Target, the damage-inducible protein DinB from Terriglobia: MNPAEAKGIANMWIEGIEREYETTKKVVAAIPESQLDFKLGDKGRTMRELAWHLVASEAWFADGIIKGDFSHAEAAAPAGGVSAMTAFYNNELPGKIAKVKQLSGDDLSKIINFFGVMQVPNVMLLGFWNNHSIHHRGQLSTYLRAVNAHVPSIYGGSADEPFQMPAGA

Starting minibinder, 64 residues: SIFEEILFDGDDLEFFLAMMRRDPKFMKKYAKRKGFSEETIEIFQEVLDQLDRLLEEVRERNRQ

Predicted starting complex, target first:
């Protein structure tokens, strides 16, 4: 991939990630502490597990893109509840996003062996990060409605645009 | 696979792979319109082809 073109593509996806970060922060903060053990169905994730996977996976994607290597694990869930998960997200993600913004076109055009299943340019993983986060945030919003929590309504049209785009399925 | 274990439970993986195809598909069209290099356009096609293969593998497994 051409490095200058990779950098231009990255700037586009980073803008999206920054907008989605503000929405995700509000949705996670809206979780009632008393509902962290709620499950939608017998075999689903709990509210706690879903919320933690959402925020930890963003850090995981960010760290992998920064390193050009995805062999690390997701961070372990903190002790505590909503405040601990919110603190992780607020404290860790802005610095990681800033580091992603500083990546060169050469860093972004690097082909990643993604778990031996895909060969993808590093910049493409910004898109995968954003898609993954929007997907799980949609699930989390459904959990909030199921427990009658108030879902923050900060959706400008862009927060839901990936779900309105033509699906390949 | 470890991909499934880290990113998704098995029930969501098919849906997410189908959704992920939209990025390289859109970016290929965008890159052509903007006059991006053939190297960059080709990489988006290669990502799309790999996602199509992964998606078919997951669909076959889910059919049992």
């Amino acid at each position: 991939m051409n490095p200058a073109e990779a950098k231009g593509i990255a700037n586009m996806w980073i803008e999206g990630i920054e907008r989605e970060y503000e929405t995700t922060k509000k949705v996670v903060a809206a979780i009632p502490e008393s509902q962290l053990d709620f499950k939608l169905g017998d075999k689903g994730r709990t509210m706690r597990e879903l919320a933690w996977h959402l925020v930890a996976s963003e850090a995981w994607f960010a760290d992998g893109i920064i390193k050009g290597d995805f062999s690390h694990a997701e961070a372990a869930a903190p002790a505590g509840g909503v405040s601990a998960m919110t603190a992780f997200y607020n404290n860790e993600l802005p610095g990681k996003i800033a580091k992603v913004k500083q990546l060169s076109g050469d860093d972004l055009s690097k082909i990643i062996n993604f778990f031996g299943v895909m060969q993808v340019p590093n910049v493409m993983l910004l898109g995968f990060w954003n898609n993954h986060s929007i997907h799980h945030r949609g699930q989390l919003s459904t959990y909030l409605r199921a427990v009658n929590a108030h879902v923050p309504s900060i959706y400008g049209g862009s927060a839901d645009e990936p779900f309105q785009m033509p699906a390949g399925a | 696979s470890i991909f499934e274990e880290i990113l998704f439970d098995g029930d969501d993986l098919e849906f997410f792979l189908a959704m992920m195809r939209r990025d390289p598909k859109f970016m290929k069209k965008y890159a052509k319109r903007k006059g991006f290099s053939e190297e960059t356009i080709e990489i988006f096609q290669e990502v799309l082809d790999q996602l199509d293969r992964l998606l078919e593998e997951v669909r076959e497994r889910n059919r049992q």

The target's site includes an aromatic patch (Trp60, Phe61, Phe114, Phe115) beside His53 and His132, a helical face bearing Phe128, Asn131 and His135, and a largely nonpolar surface running from Met118 and Met124 to the N-terminus. All structures and binding effects here are computed estimates that experiments would have to confirm. Each mutant is compared with the parent sequence, the best design so far.

How does the I6Y/Q50M/L51V/L54A mutant stack up against the parent sequence on binding?

Prediction: Behind it. Binder Ile6 rests against target Trp60 and Phe115, whereas Tyr6 finds no steady partner. In the binder's third helix, Met50 loses a hydrogen bond to target Gln119, Val51 loses target Phe128, and Ala54 only grazes target Met118. Thinner packing is a plausible cause, though no substitution is isolated.

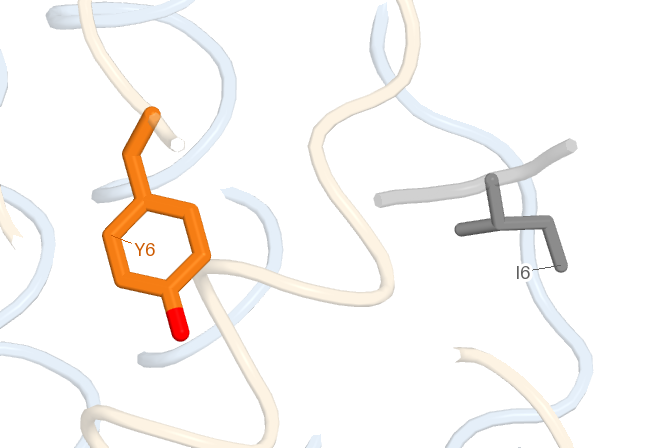
I6Y, with the old binder overlaid on the new pose: the old side chain is gray, the new orange, and target residues, blue elsewhere, are too distant to draw. Each close-up shows one of several predicted models, with close polar atoms joined by dashes; only those that persist from model to model count as bonds in the text.

Would L7M leave the binder binding any differently from the parent sequence?

Prediction: No, essentially no differently. In the binder's first helix, Met7 keeps leucine's contacts with target Phe61 and His132 but loses His53, Trp60 and Phe114. Another nonpolar side chain apparently suffices, but the parent sequence stays.

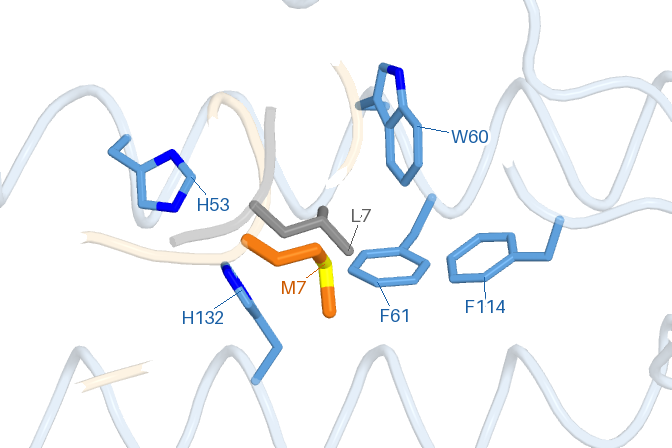
L7M among target His53, Trp60, Phe61, Phe114 and His132.

True or false: the L7M/M20E/M27L/L54A mutant would outperform the parent sequence in binding.

Prediction: False, it would underperform badly, and cannot be placed reliably. Binder Met20, in the second helix, originally lies against target Phe128, where a charged glutamate may be costly, but the other substitutions could contribute.

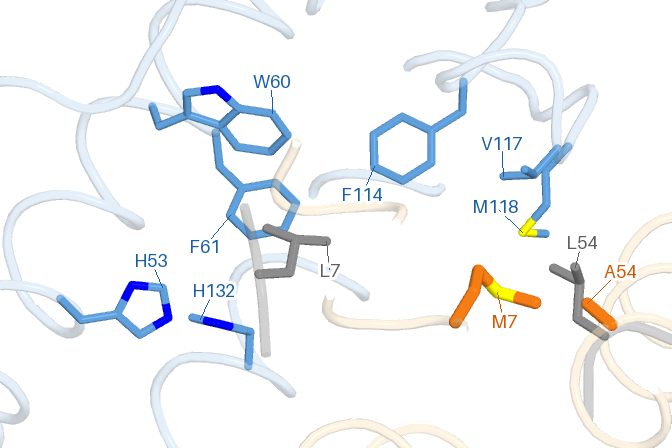
L7M and L54A on the earlier pose, with target residues including Trp60, Phe61 and Met118.

Is binding preserved, improved, or reduced following E39L?

Prediction: Reduced. Glu39, in the binder's third helix, hydrogen-bonds to the backbone of target Met1. Leucine's side chain cannot, and it meets target His135 in a different pose, suggesting that the polar contact helps position the binder.

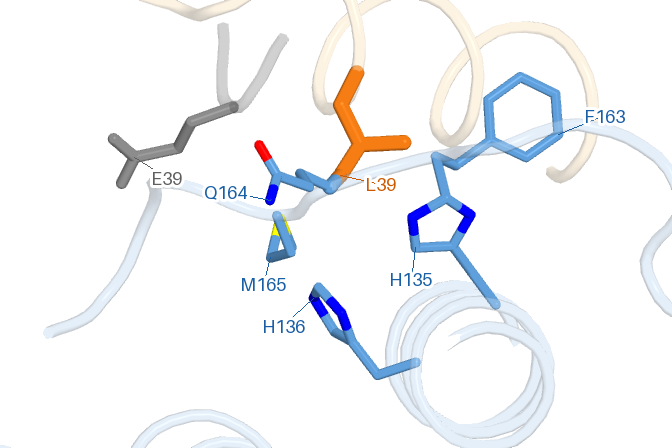
E39L near target His135, His136 and Phe163, with the old binder overlaid on the new pose.

Is binding diminished in the I6W/F8G/M27L/I43S mutant?

Prediction: No; it is enhanced. Binder Trp6 keeps isoleucine's target partners, Trp60 and Phe115, and adds His53, Phe61 and His132. It also hydrogen-bonds to target Glu74 and, through its backbone, Arg45 and His53. Binder Gly8 gives up target His132, Leu27 trades target Met12 for Met124, and Ser43 loses target Pro121 but hydrogen-bonds to Met1. The broad indole plausibly fills the aromatic patch better, although credit belongs to the group. All four substitutions enter the parent sequence.

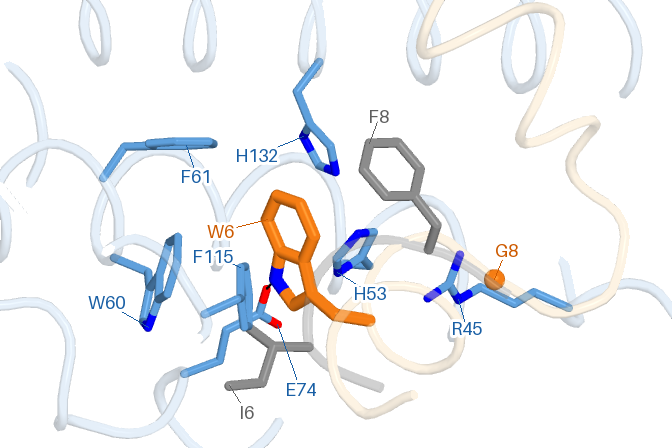
I6W and F8G with target Arg45, His53, Trp60, Phe61, Glu74, Phe115 and His132.

How does the L7R/G8E/F16Y/V47N mutant compare with the parent sequence on binding?

Prediction: Far behind it, with no dependable pose. In the parent, binder Phe16 touches target His132 and His135, and binder Val47 sits against target Val120 and Met124. Asparagine probably suits that greasy pair poorly, though the new charges may also matter.

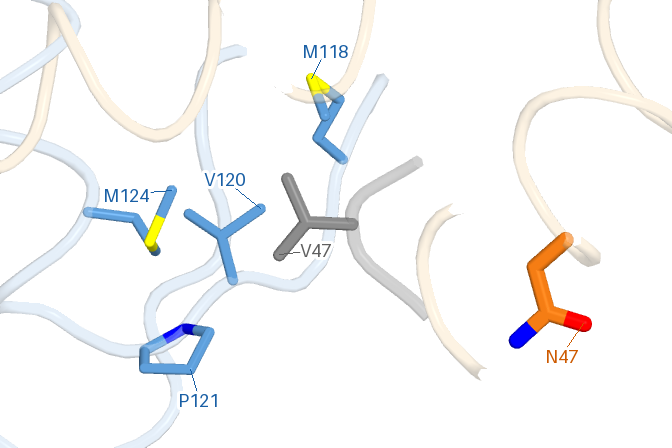
V47N on the earlier pose, with target Met118, Val120, Pro121 and Met124.

Would T40N make the binder bind any differently?

Prediction: Yes, much more weakly, and its placement becomes uncertain. Thr40, in the binder's third helix, nestles against target Met1 and Glu5 while hydrogen-bonding to Glu5 and the Asn2 backbone. Asparagine is polar too, so threonine's compact, branched shape seems to matter.

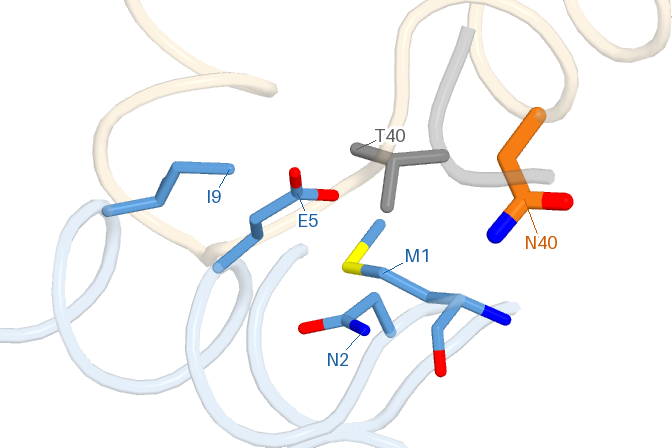
T40N on the earlier pose, with target Met1, Asn2, Glu5 and Ile9.

True or false: the M19Q mutant would outperform the parent sequence in binding.

Prediction: True, it would outperform it. Met19, in the binder's second helix, leans on target Asn131 and His135, while Gln19 only brushes Asn131. Binder Leu7 and Met20 pick up target His135 and Asn131, respectively. An amide may suit these polar surroundings, but the contacts offer no clear explanation. M19Q is carried forward.

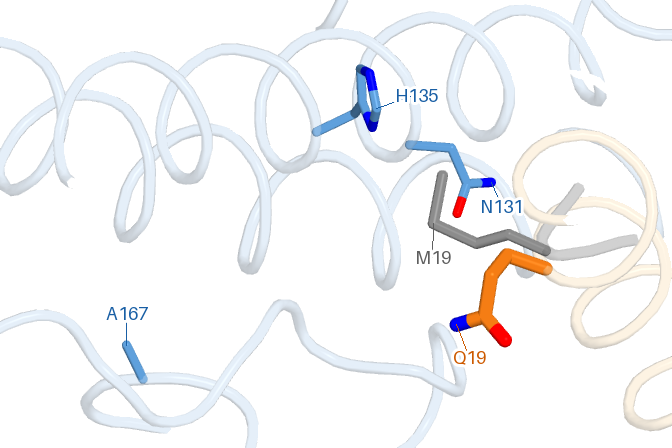
M19Q beside target Asn131, His135 and Ala167.

Is binding preserved, improved, or reduced following L7F/F36Y/T40H/S43V?

Prediction: Greatly reduced, with no trustworthy pose. The binder loses the hydroxyls of Thr40 and Ser43, both residues that hydrogen-bond to the target's N-terminal segment. This echoes T40N, though the individual effects cannot be separated.

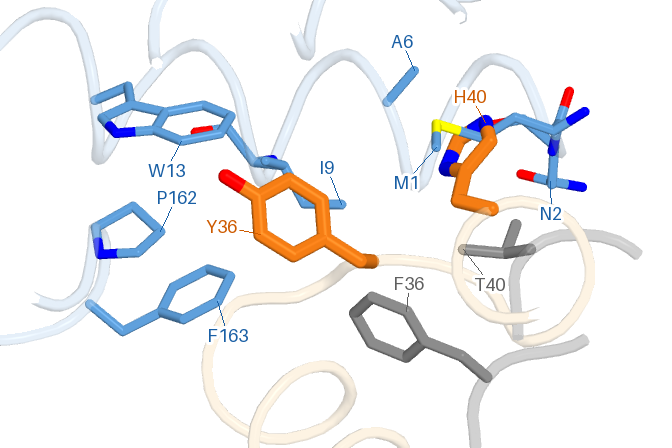
T40H and F36Y on the earlier pose, near target Met1, Asn2, Ile9 and Trp13.

Is binding diminished in the W6D mutant?

Prediction: Yes, sharply diminished, and the binder's position is unresolved. In the parent, binder Trp6 lies against target Trp60, Phe61, Phe114 and His132. Small, charged aspartate presumably cannot cover those rings and would be costly to bury.

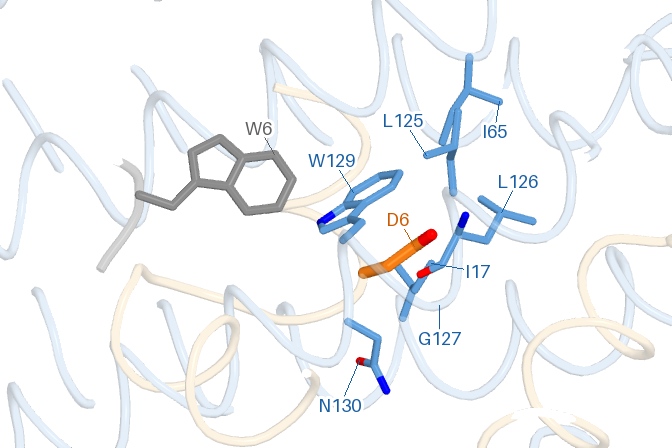
W6D on the earlier pose, with target residues including Ile17, Ile65, Leu126 and Trp129.

How does the E5M mutant stack up against the parent sequence on binding?

Prediction: Roughly level. This first-helix binder position hydrogen-bonds to target Arg45 through its backbone with either residue, which likely explains the tolerance. The parent sequence keeps Glu5.

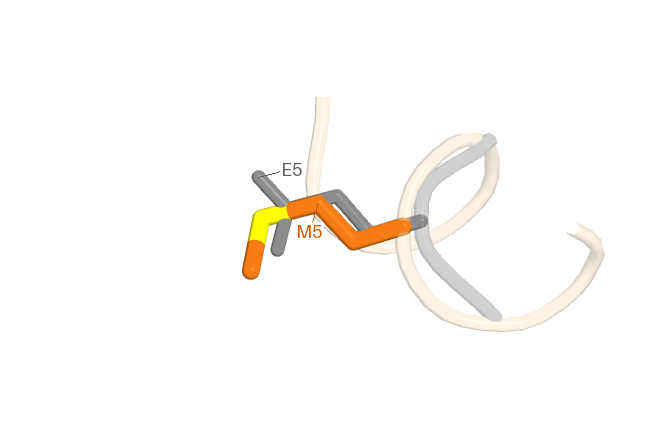
E5M, with no target residue near enough to draw.

Would F16L/Y30Q/F36L/S37I leave the binder binding any differently?

Prediction: Yes, far more weakly, in a different pose. Binder Leu16 loses phenylalanine's hold on target Asn131, His132 and His135. Binder loop positions 36 and 37 leave target Glu5 and Ile9 for the aromatic patch, and binder Gln30 meets target Val117. Isoleucine lacks serine's hydroxyl for bonding to target Glu5, which may encourage the shift.

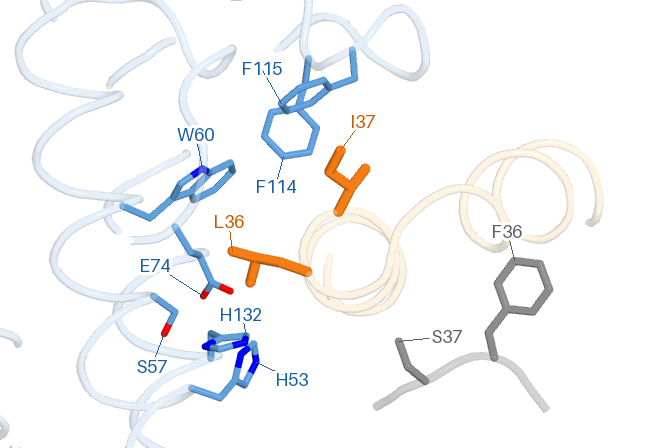
F36L and S37I near target Trp60, Phe114 and Phe115, with the old binder overlaid on the new pose.

True or false: the I2R/P24I/E39F/T40Q mutant would bind better than the parent sequence.

Prediction: False, it would fall far short. Binder Arg2 still touches target Phe115, and Ile24 switches from target Met124 to Trp13. Binder Phe39 loses steady contact, while Gln40 stays against the target without threonine's hydrogen bonds. Losing polar links to the target's N-terminus is a likely contributor.

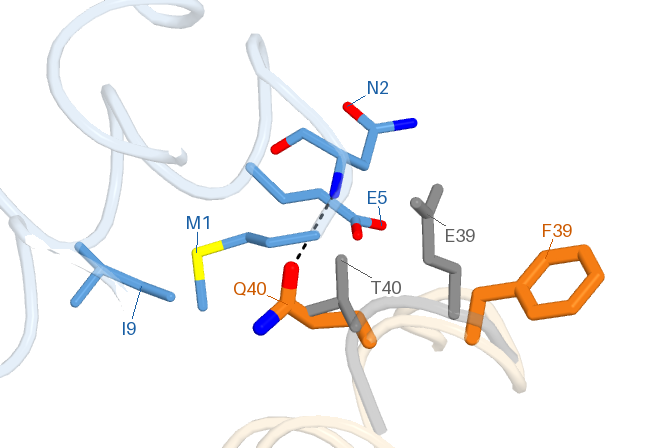
T40Q and E39F with target Met1, Asn2, Glu5 and Ile9.

Is binding preserved, improved, or reduced following D9N/D11S/T40D/F44I?

Prediction: Much reduced, and the pose changes. Binder positions 9, 11 and 40 all disengage, removing Asp11's hydrogen bonds to target His135 and Gln139. Binder position 44 moves from target Met1, Ile9 and Met124 to Met118 and Phe128. Repulsion between binder Asp40 and target Glu5 could be one cause.

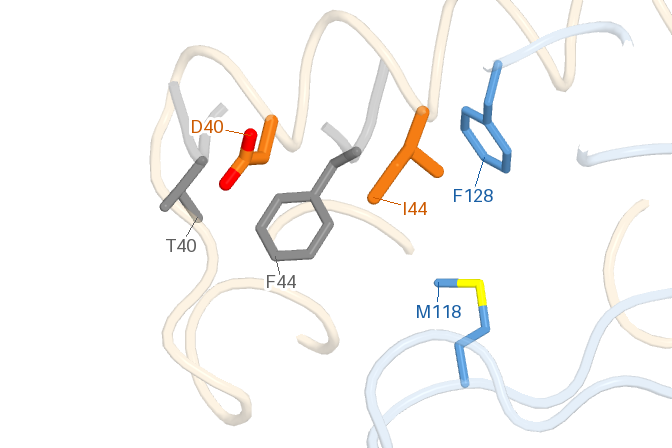
F44I and T40D with target Met118 and Phe128, the old binder overlaid on the new pose.

Is binding diminished in the I2L/D11W/F16L/F36Y mutant?

Prediction: Yes, severely diminished. In an altered pose, binder positions 2, 11 and 16 lose their target partners, including Phe115, Gln139 and His132, and binder Tyr36 moves from target Glu5 and Ile9 to Val117. The rearrangement obscures which substitution is responsible.

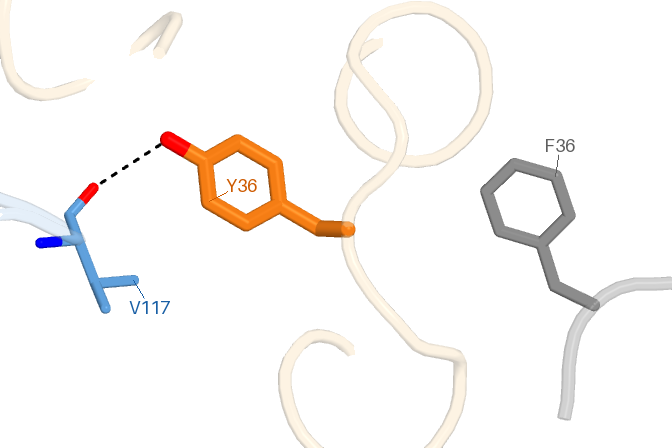
F36Y beside target Val117, with the old binder overlaid on the new pose.

How does the M20N mutant measure up to the parent sequence on binding?

Prediction: Ahead of it. Binder Asn20 retains methionine's contacts with target Phe128 and Asn131 and adds a hydrogen bond to Asn131. A neutral amide seems suited to this boundary between aromatic and polar surface, though contacts also shift elsewhere, with binder Phe3 gaining target Phe115 and Val117. M20N is kept.

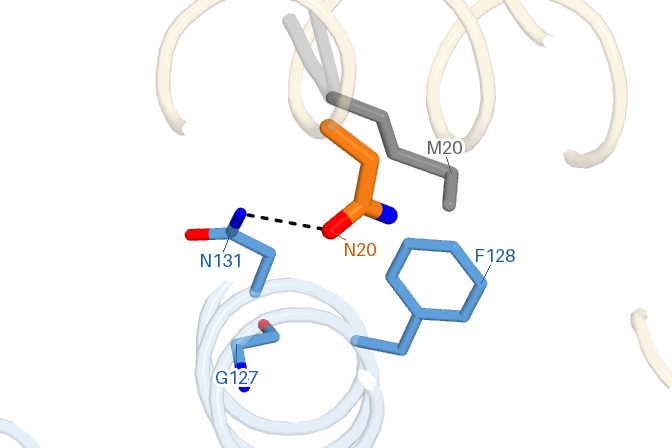
M20N beside target Gly127, Phe128 and Asn131.

The best design overall carries I6W, F8G, M19Q, M20N, M27L and I43S. It has a confidently modelled interface and is predicted to bind far better than the start.

Final sequence: SIFEEWLGDGDDLEFFLAQNRRDPKFLKKYAKRKGFSEETIESFQEVLDQLDRLLEEVRERNRQ

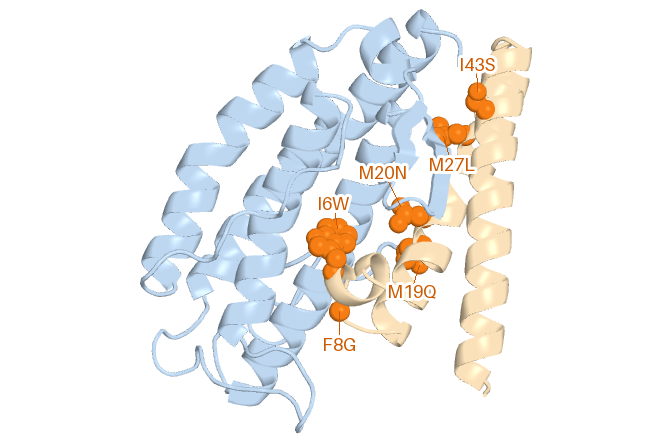
The final complex, with the target pale blue, the binder pale orange and side chains that differ from the start as orange spheres.

The predictions favor a binder that combines nonpolar packing with well-placed hydrogen bonds. The clearest preferences are tryptophan at binder position 6, against the target's aromatic patch, and threonine at 40, against its N-terminus. Binder Ser37, Glu39 and Ser43 add polar links near that terminus. Neutral amides are favored at binder positions 19 and 20, beside target Asn131. Binder Phe16, Phe36, Phe44, Val47 and Leu51 supply nonpolar packing that appears worth keeping, although they are changed only in groups, while positions 5 and 7 tolerate methionine in the backgrounds tested.

The predictions disfavor aspartate at binder position 6, leucine at 39 and asparagine at 40. Every mutant that replaces Thr40 fares far worse, so even another polar side chain is a risky choice there.